Designing a minibinder against an Ole e 1 family protein

How does a small helical protein cover a surface made mostly of leucine, isoleucine and valine? Such side chains offer no hydrogen bonds or charges to steer by, so a partner has to match their shape while accommodating the exposed backbone and the few polar groups among them. That was the problem posed by this site on our target, a pollen Ole e 1 allergen and extensin family protein from Oleeae.

The target sequence was: MATSIADAQILGLNVTLNLNGTVNCTLNSTIGGPPFPNATVQLQCPPGINITTAITNSLGQFNLNVSVPRILPSLLNCSLVVLTPLANCNASLPPVGRLVSGPLAVVRVDIINNTITIFLRLLGLFFNAEIGSG

The starting binder, 92 residues long, was: SDEEEKEDLRKFFELISKPSMSAKKAKKKFKKFKKKIEKKGYPNAPLRAAAYDIIETVIIMKGFYEEGYISKKDYKKFQKNIKKEMDALLNQ

Backbone model:
């Protein structure tokens, strides 16, 4: 018997997170660089808690659109982690460590048909040599 | 009792829903409110959890409105809808 006894009347509000972005094959995305294709990106809210993943296309582009059960304060503290090592797109780049974003910015919130959509924006990705479970 | 818990939840929802209540102040008051309700030992944990989810949603959306992420028209629609959700919860 799950704690979902709080049931369907409350579920009239749906929450969706949306993030479109581009990953470059570089240690610091604010400088730019060639695309990072076929990379797995992970949305974490808060950092360390996996919400969903996506895979970048040939132009390094990805789209994340995910339903979450409710609005929580943790959804104000989201980040993106590129799980695929940079060495995968450029062998001269580190084979360990990950690109990680700072806090994702909220840029718009739409309310359509009782669905709340929070549009997030990636501000930058920066290499962190120490990301990973020990 | 259930009726006492519902009245406490209704009063708090109305308090934080006021236009004069900032999202920051509402968040602080909610932390204190949860502690007070915990000490009362009300038995209906599913009701309380559902009400807390609604209250959290109100506070976060108020913050988004204050930051300019939501139009006034959409925010008013949200306020009407979320009040209906709370009323439905508390009148079951």
């Amino acid at each position: 018997m799950a704690t979902s006894i709080a049931d369907a009347q409350i579920l009239g509000l749906n929450v969706t997170l949306n993030l479109n972005g581009t990953v470059n094959c570089t240690l610091n995305s604010t400088i730019g660089g060639p695309p990072f294709p076929n990379a797995t990106v992970q949305l974490q809210c808060p950092p360390g808690i996996n919400i969903t993943t996506a895979i970048t296309n040939s132009l390094g582009q990805f789209n994340l659109n995910v339903s979450v059960p409710r609005i929580l304060p943790s959804l104000l503290n989201c980040s993106l982690v590129v799980l695929t090592p940079l060495a995968n797109c450029n062998a001269s780049l580190p084979p360990v460590g990950r690109l990680v974003s700072g806090p994702l910015a909220v840029v718009r919130v739409d309310i359509i048909n009782n669905t709340i959509t929070i549009f997030l924006r990636l501000l930058g990705l920066f290499f962190n040599a120490e990301i990973g479970s020990g | 009792s259930d009726e006492e818990e519902k009245e406490d939840l209704r009063k708090f929802f109305e308090l934080i829903s006021k236009p004069s209540m900032s999202a920051k102040k509402a968040k602080k008051k909610f932390k204190k409110f949860k502690k007070k309700i915990e000490k009362k030992g009300y038995p209906n944990a599913p009701l309380r959890a559902a009400a807390y989810d609604i209250i959290e949603t109100v506070i976060i959306m108020k913050g988004f409105y204050e930051e300019g992420y939501i139009s006034k028209k959409d925010y008013k629609k949200f306020q009407k809808n979320i009040k209906k959700e709370m009323d439905a919860l508390l009148n079951q």

All the structures and rankings here were computed, and none was measured. A script chose the replacements, and each variant was made from the running best and compared with it.

1. We begin in the binder's loop between helices 3 and 4, with Ile70Val. The isoleucine had rested against target Val109. The variant ranked about the same as the starting design, which remained the running best. Valine still reached Val109, suggesting that this contact could spare one methyl group.

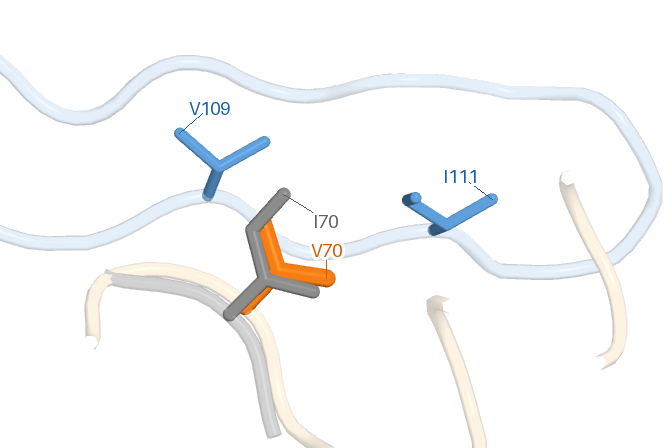
Binder Ile70Val beside target Val109 and Ile111, with the old side chain in gray, the new one in orange and target residues in blue. These views use one predicted model apiece and draw its polar contacts as dashes; some don't hold up in repeat predictions, and the text doesn't count them.

2. Pro46Glu put an acid in binder helix 3, where proline had touched target Ile5. The ranking hardly moved, and the replacement was not kept. Glutamate found no lasting partner on the target, so the contact with Ile5 had probably been worth little.

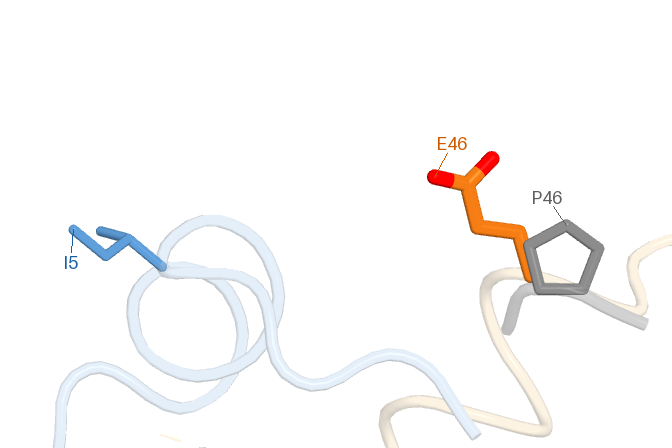
Binder Pro46Glu, shown with target Ile5.

3. Further along helix 3, Ile60Met changed a residue that sat among target Ile71, Leu72, Pro73 and Leu76. This variant ranked worse and was dropped. Methionine touched the same four residues, so the contacts alone did not explain the loss. Perhaps the branched isoleucine fitted more snugly than a longer, more flexible chain.

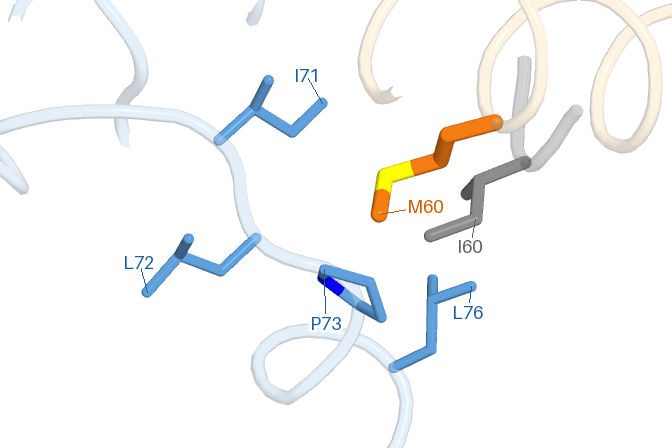
Binder Ile60Met among target Ile71, Leu72, Pro73 and Leu76.

4. Pro46Ala returned to the proline that lay against target Ile5, this time with a small, uncharged side chain. It ranked level with the running best, and proline stayed. Like glutamate, alanine held no stable contact with the target, again at no apparent cost.

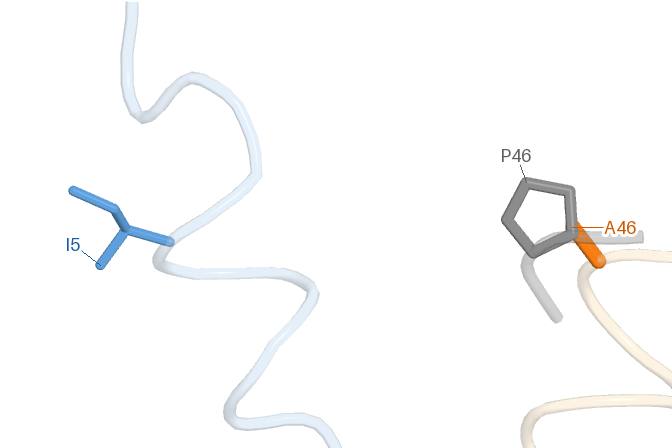
Binder Pro46Ala, shown with target Ile5.

5. Pro46Phe offered target Ile5 a large aromatic ring in place of that same proline. The ranking was essentially unchanged, and the variant was set aside. The ring settled on nothing, and elsewhere binder Phe78 lost touch with target Ile116. With acidic, small and aromatic residues all tolerated, position 46 appeared to be peripheral.

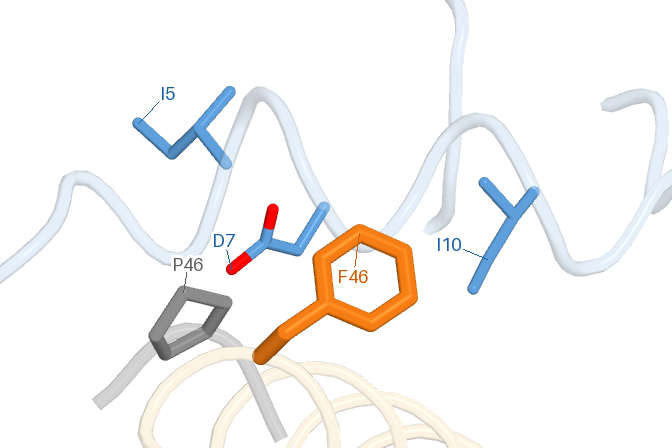
Binder Pro46Phe, shown with target Ile5, Asp7 and Ile10.

6. Ser71Thr added a methyl group to a binder loop residue that had no regular contact with the target. It made no real difference to the ranking, so serine was retained. Threonine did not engage the target either, which probably explained the tie.

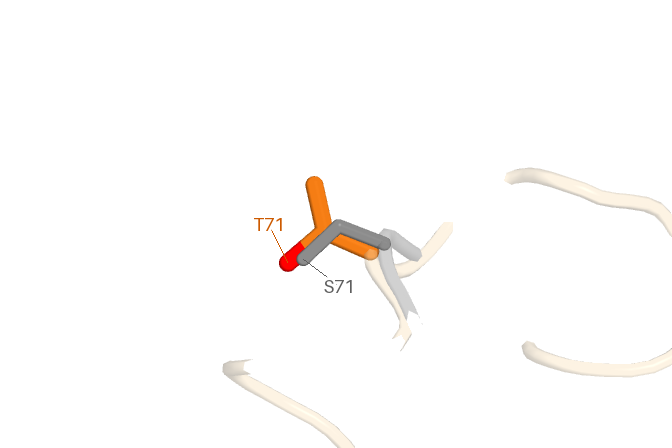
Binder Ser71Thr, with no target residue near enough to be drawn.

7. Phe64Ala removed a ring from helix 3 that had nestled among target Leu76, Val106, Val109 and Ile118. The variant ranked far worse and was discarded. The binder could no longer be placed on the target with confidence, so there were no new contacts to interpret. The likely reason was that one ring had bridged a target helix and the neighboring strands, a space that a methyl group could not fill.

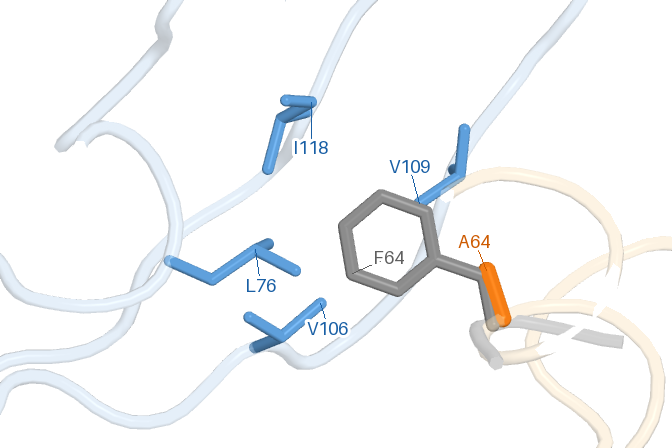
Binder Phe64Ala, shown with target Leu76, Val106, Val109 and Ile118.

8. Near the end of binder helix 4, Leu89Ala shortened a side chain with no consistent target partner. This ranked neither better nor worse, and the running best stood. Alanine had no partner either, so losing hydrophobic bulk seemed harmless here.

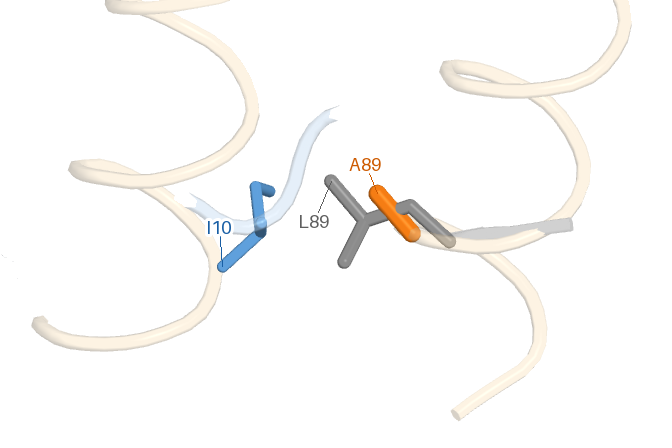
Binder Leu89Ala, shown with target Ile10.

9. Ile54Lys brought a positive charge into helix 3, where isoleucine had leaned on target Ile10. The two designs ranked about equally, and isoleucine stayed. Lysine only grazed target Leu11, while binder Ile70 picked up target Ile111. Position 54 may have been exposed enough for the charge to remain in water.

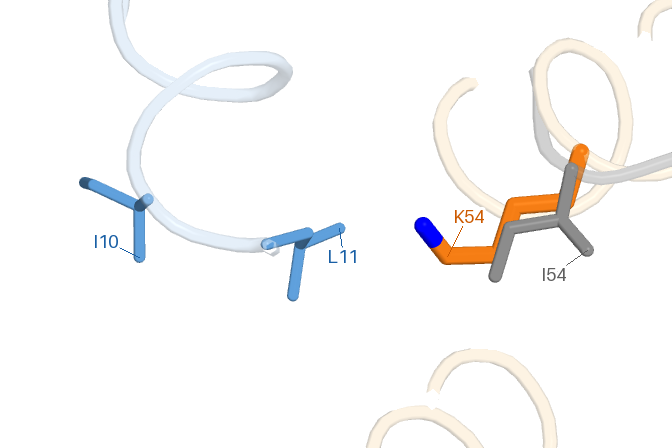
Binder Ile54Lys beside target Ile10 and Leu11.

10. Phe64Glu substituted a carboxylate for the ring that contacted target Leu76, Val106, Val109 and Ile118. It ranked far worse, and phenylalanine was retained. No reliable arrangement of the complex emerged. Burying a charge among those aliphatic side chains would be costly, but alanine had also failed without any charge, so the simplest shared explanation was the loss of the large nonpolar ring.

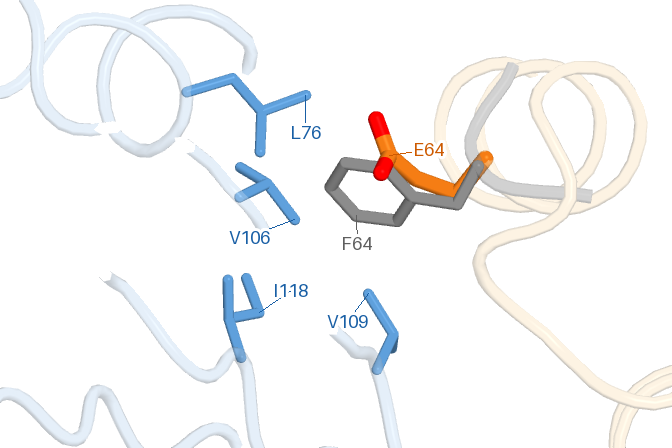
Binder Phe64Glu, shown with target Leu76, Val106, Val109 and Ile118.

11. Back in the binder loop came Tyr69Leu. Tyrosine had lain against target Val106 and hydrogen-bonded to its backbone, while its own backbone bonded to that of target Val109. The variant ranked better and became the running best. Leucine gave up the hydrogen bond to Val106, kept the one to Val109, and touched both Val106 and Val107. A branched aliphatic side chain plausibly suited these valines well enough to outweigh the lost bond.

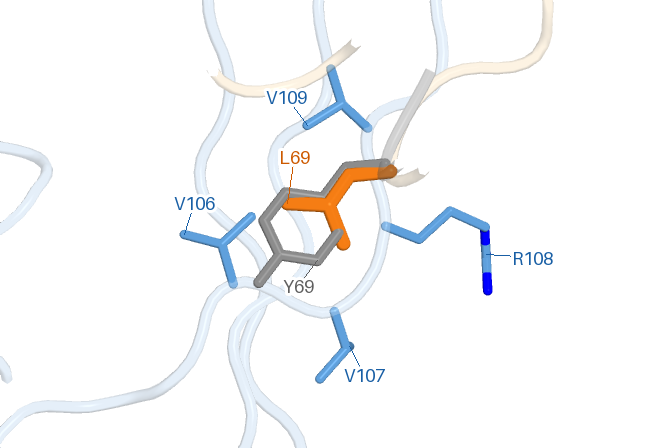
Binder Tyr69Leu along target Val106, Val107, Arg108 and Val109.

12. With Leu69 in place, Ile70Leu reshaped its neighbor in the loop, which had been touching target Val109. The ranking held steady, and the replacement was not adopted. Leucine reached both Val109 and Ile111 of the target, and binder Ile54 regained target Ile10. However, binder Met61 lost Val109, binder Phe78 lost Ile111, and binder Asn81 lost its hydrogen bond to target Asn114. The gains and losses may simply have cancelled.

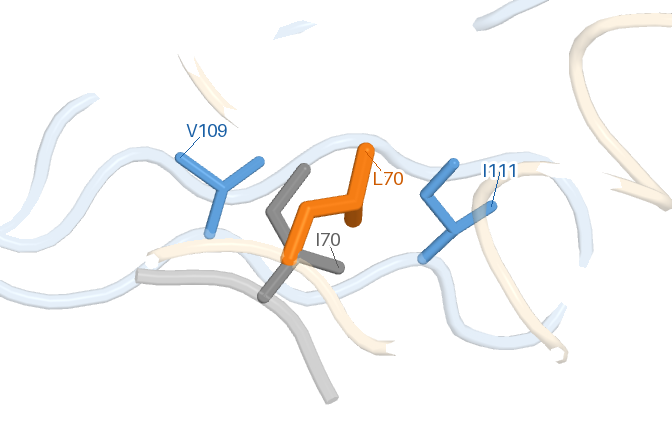
Binder Ile70Leu beside target Val109 and Ile111.

13. Ala50Ser added a hydroxyl to helix 3 at a position without persistent target contact. The variant ranked on a par with the running best and was left behind. Serine likewise stayed unengaged, presumably having nothing on the target within easy bonding reach.

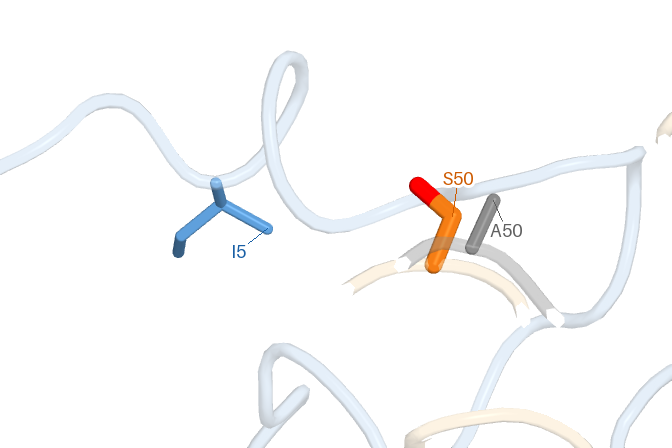
Binder Ala50Ser, shown with target Ile5.

14. Ile54Ala trimmed a side chain that, in the running best, only brushed target Leu11. There was no appreciable change in rank, so isoleucine remained. Alanine made glancing contact with target Ile10 and Leu11, the binder shifted on the target, and binder Met61 parted from target Val109. Together with the lysine variant, this suggested that the interface depended little on the side chain at 54.

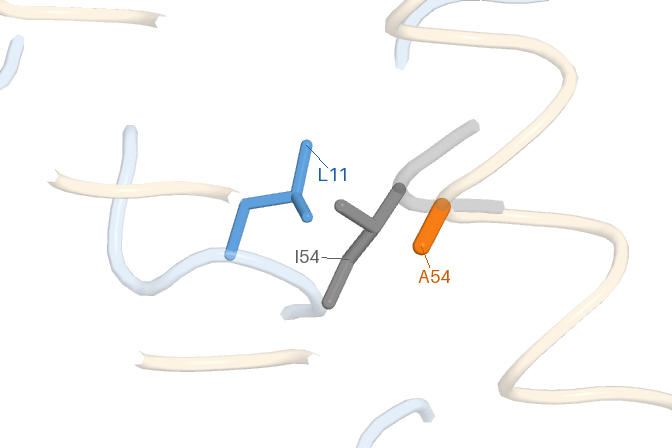
Binder Ile54Ala, shown with target Leu11.

15. Glu56Tyr placed an aromatic ring in helix 3, where glutamate had touched target Pro73. This variant ranked far better and was carried forward as the running best. Tyrosine spread across target Ile71, Leu72 and Pro73, and binder Ile54 gained target Leu13. Meanwhile, binder Ile60 gave up Leu72 and Pro73, and binder Phe64 lost target Leu76. A broad ring probably covered this nonpolar stretch better than an acid could, even though its neighbors surrendered some contacts.

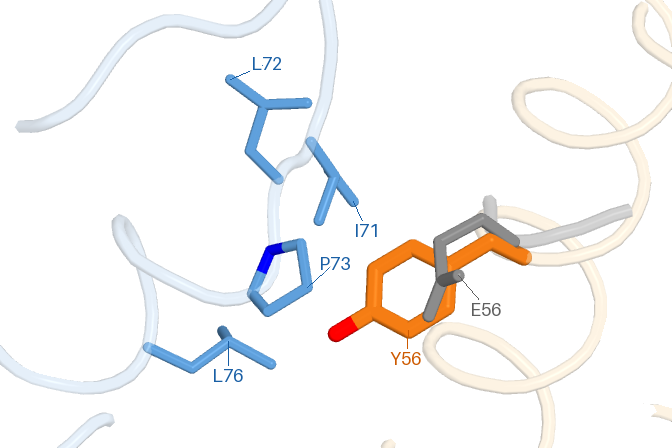
Binder Glu56Tyr, shown with target Ile71, Leu72, Pro73 and Leu76.

16. In helix 4, Asn81Thr replaced a residue that had hydrogen-bonded to target Asn114. The result ranked worse, and asparagine was kept. Threonine lost that bond and lay against target Leu13 instead. Binder Thr57, Met61 and Phe78 gained contacts with target Ile10, Ile111 and Leu13, respectively, while binder Ile54 lost Leu13 and binder Lys77 lost Ile111. The new packing apparently did not repay the missing hydrogen bond, although with so much rearranged, and that bond lost without penalty in variant 12, the cause remained uncertain.

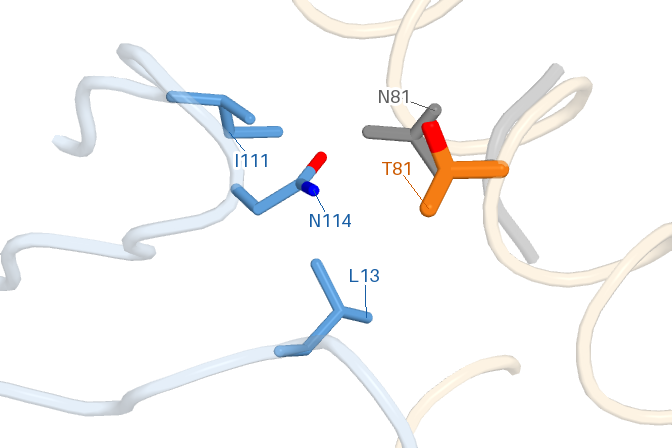
Binder Asn81Thr, shown with target Leu13, Ile111 and Asn114.

The best design overall was therefore Tyr69Leu + Glu56Tyr. It ranked far better than the start, and its interface was predicted with confidence.

Its sequence was: SDEEEKEDLRKFFELISKPSMSAKKAKKKFKKFKKKIEKKGYPNAPLRAAAYDIIYTVIIMKGFYEEGLISKKDYKKFQKNIKKEMDALLNQ

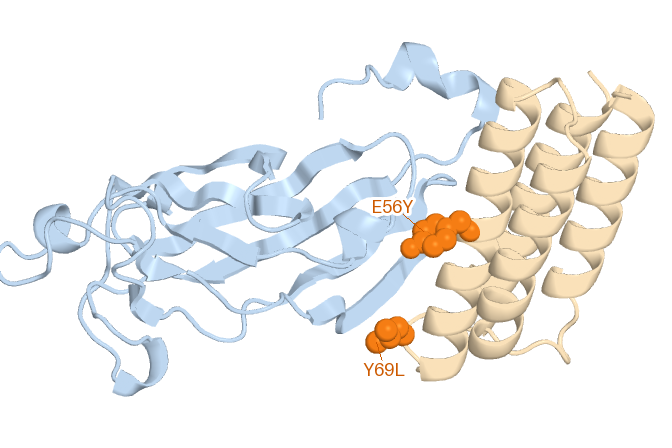
The final complex, with the target in pale blue, the binder in pale orange and the side chains of Tyr69Leu + Glu56Tyr as orange spheres.

So what did this target want from a binder? The predictions favored well-fitted nonpolar side chains on helix 3 and the loop after it. They favored a large ring at binder position 64, facing target Val106 and Val109, and tyrosine over glutamate at 56, covering target Ile71, Leu72 and Pro73. Isoleucine was preferred to methionine at 60, and leucine to tyrosine at 69, where the side chain met target Val106 and Val107 and the backbone bonded to Val109. On helix 4, they favored asparagine at 81, within hydrogen-bonding reach of target Asn114.

Binder Met61 and Phe78 added hydrophobic contacts, and binder Asp53 formed a salt bridge with target Arg70, but none was replaced, so their importance went untested. Binder positions 46, 50, 54, 70, 71 and 89 tolerated what was tried without gaining from it. Above all, the predictions argued against a small or acidic residue at 64, and less strongly against methionine at 60 or threonine at 81.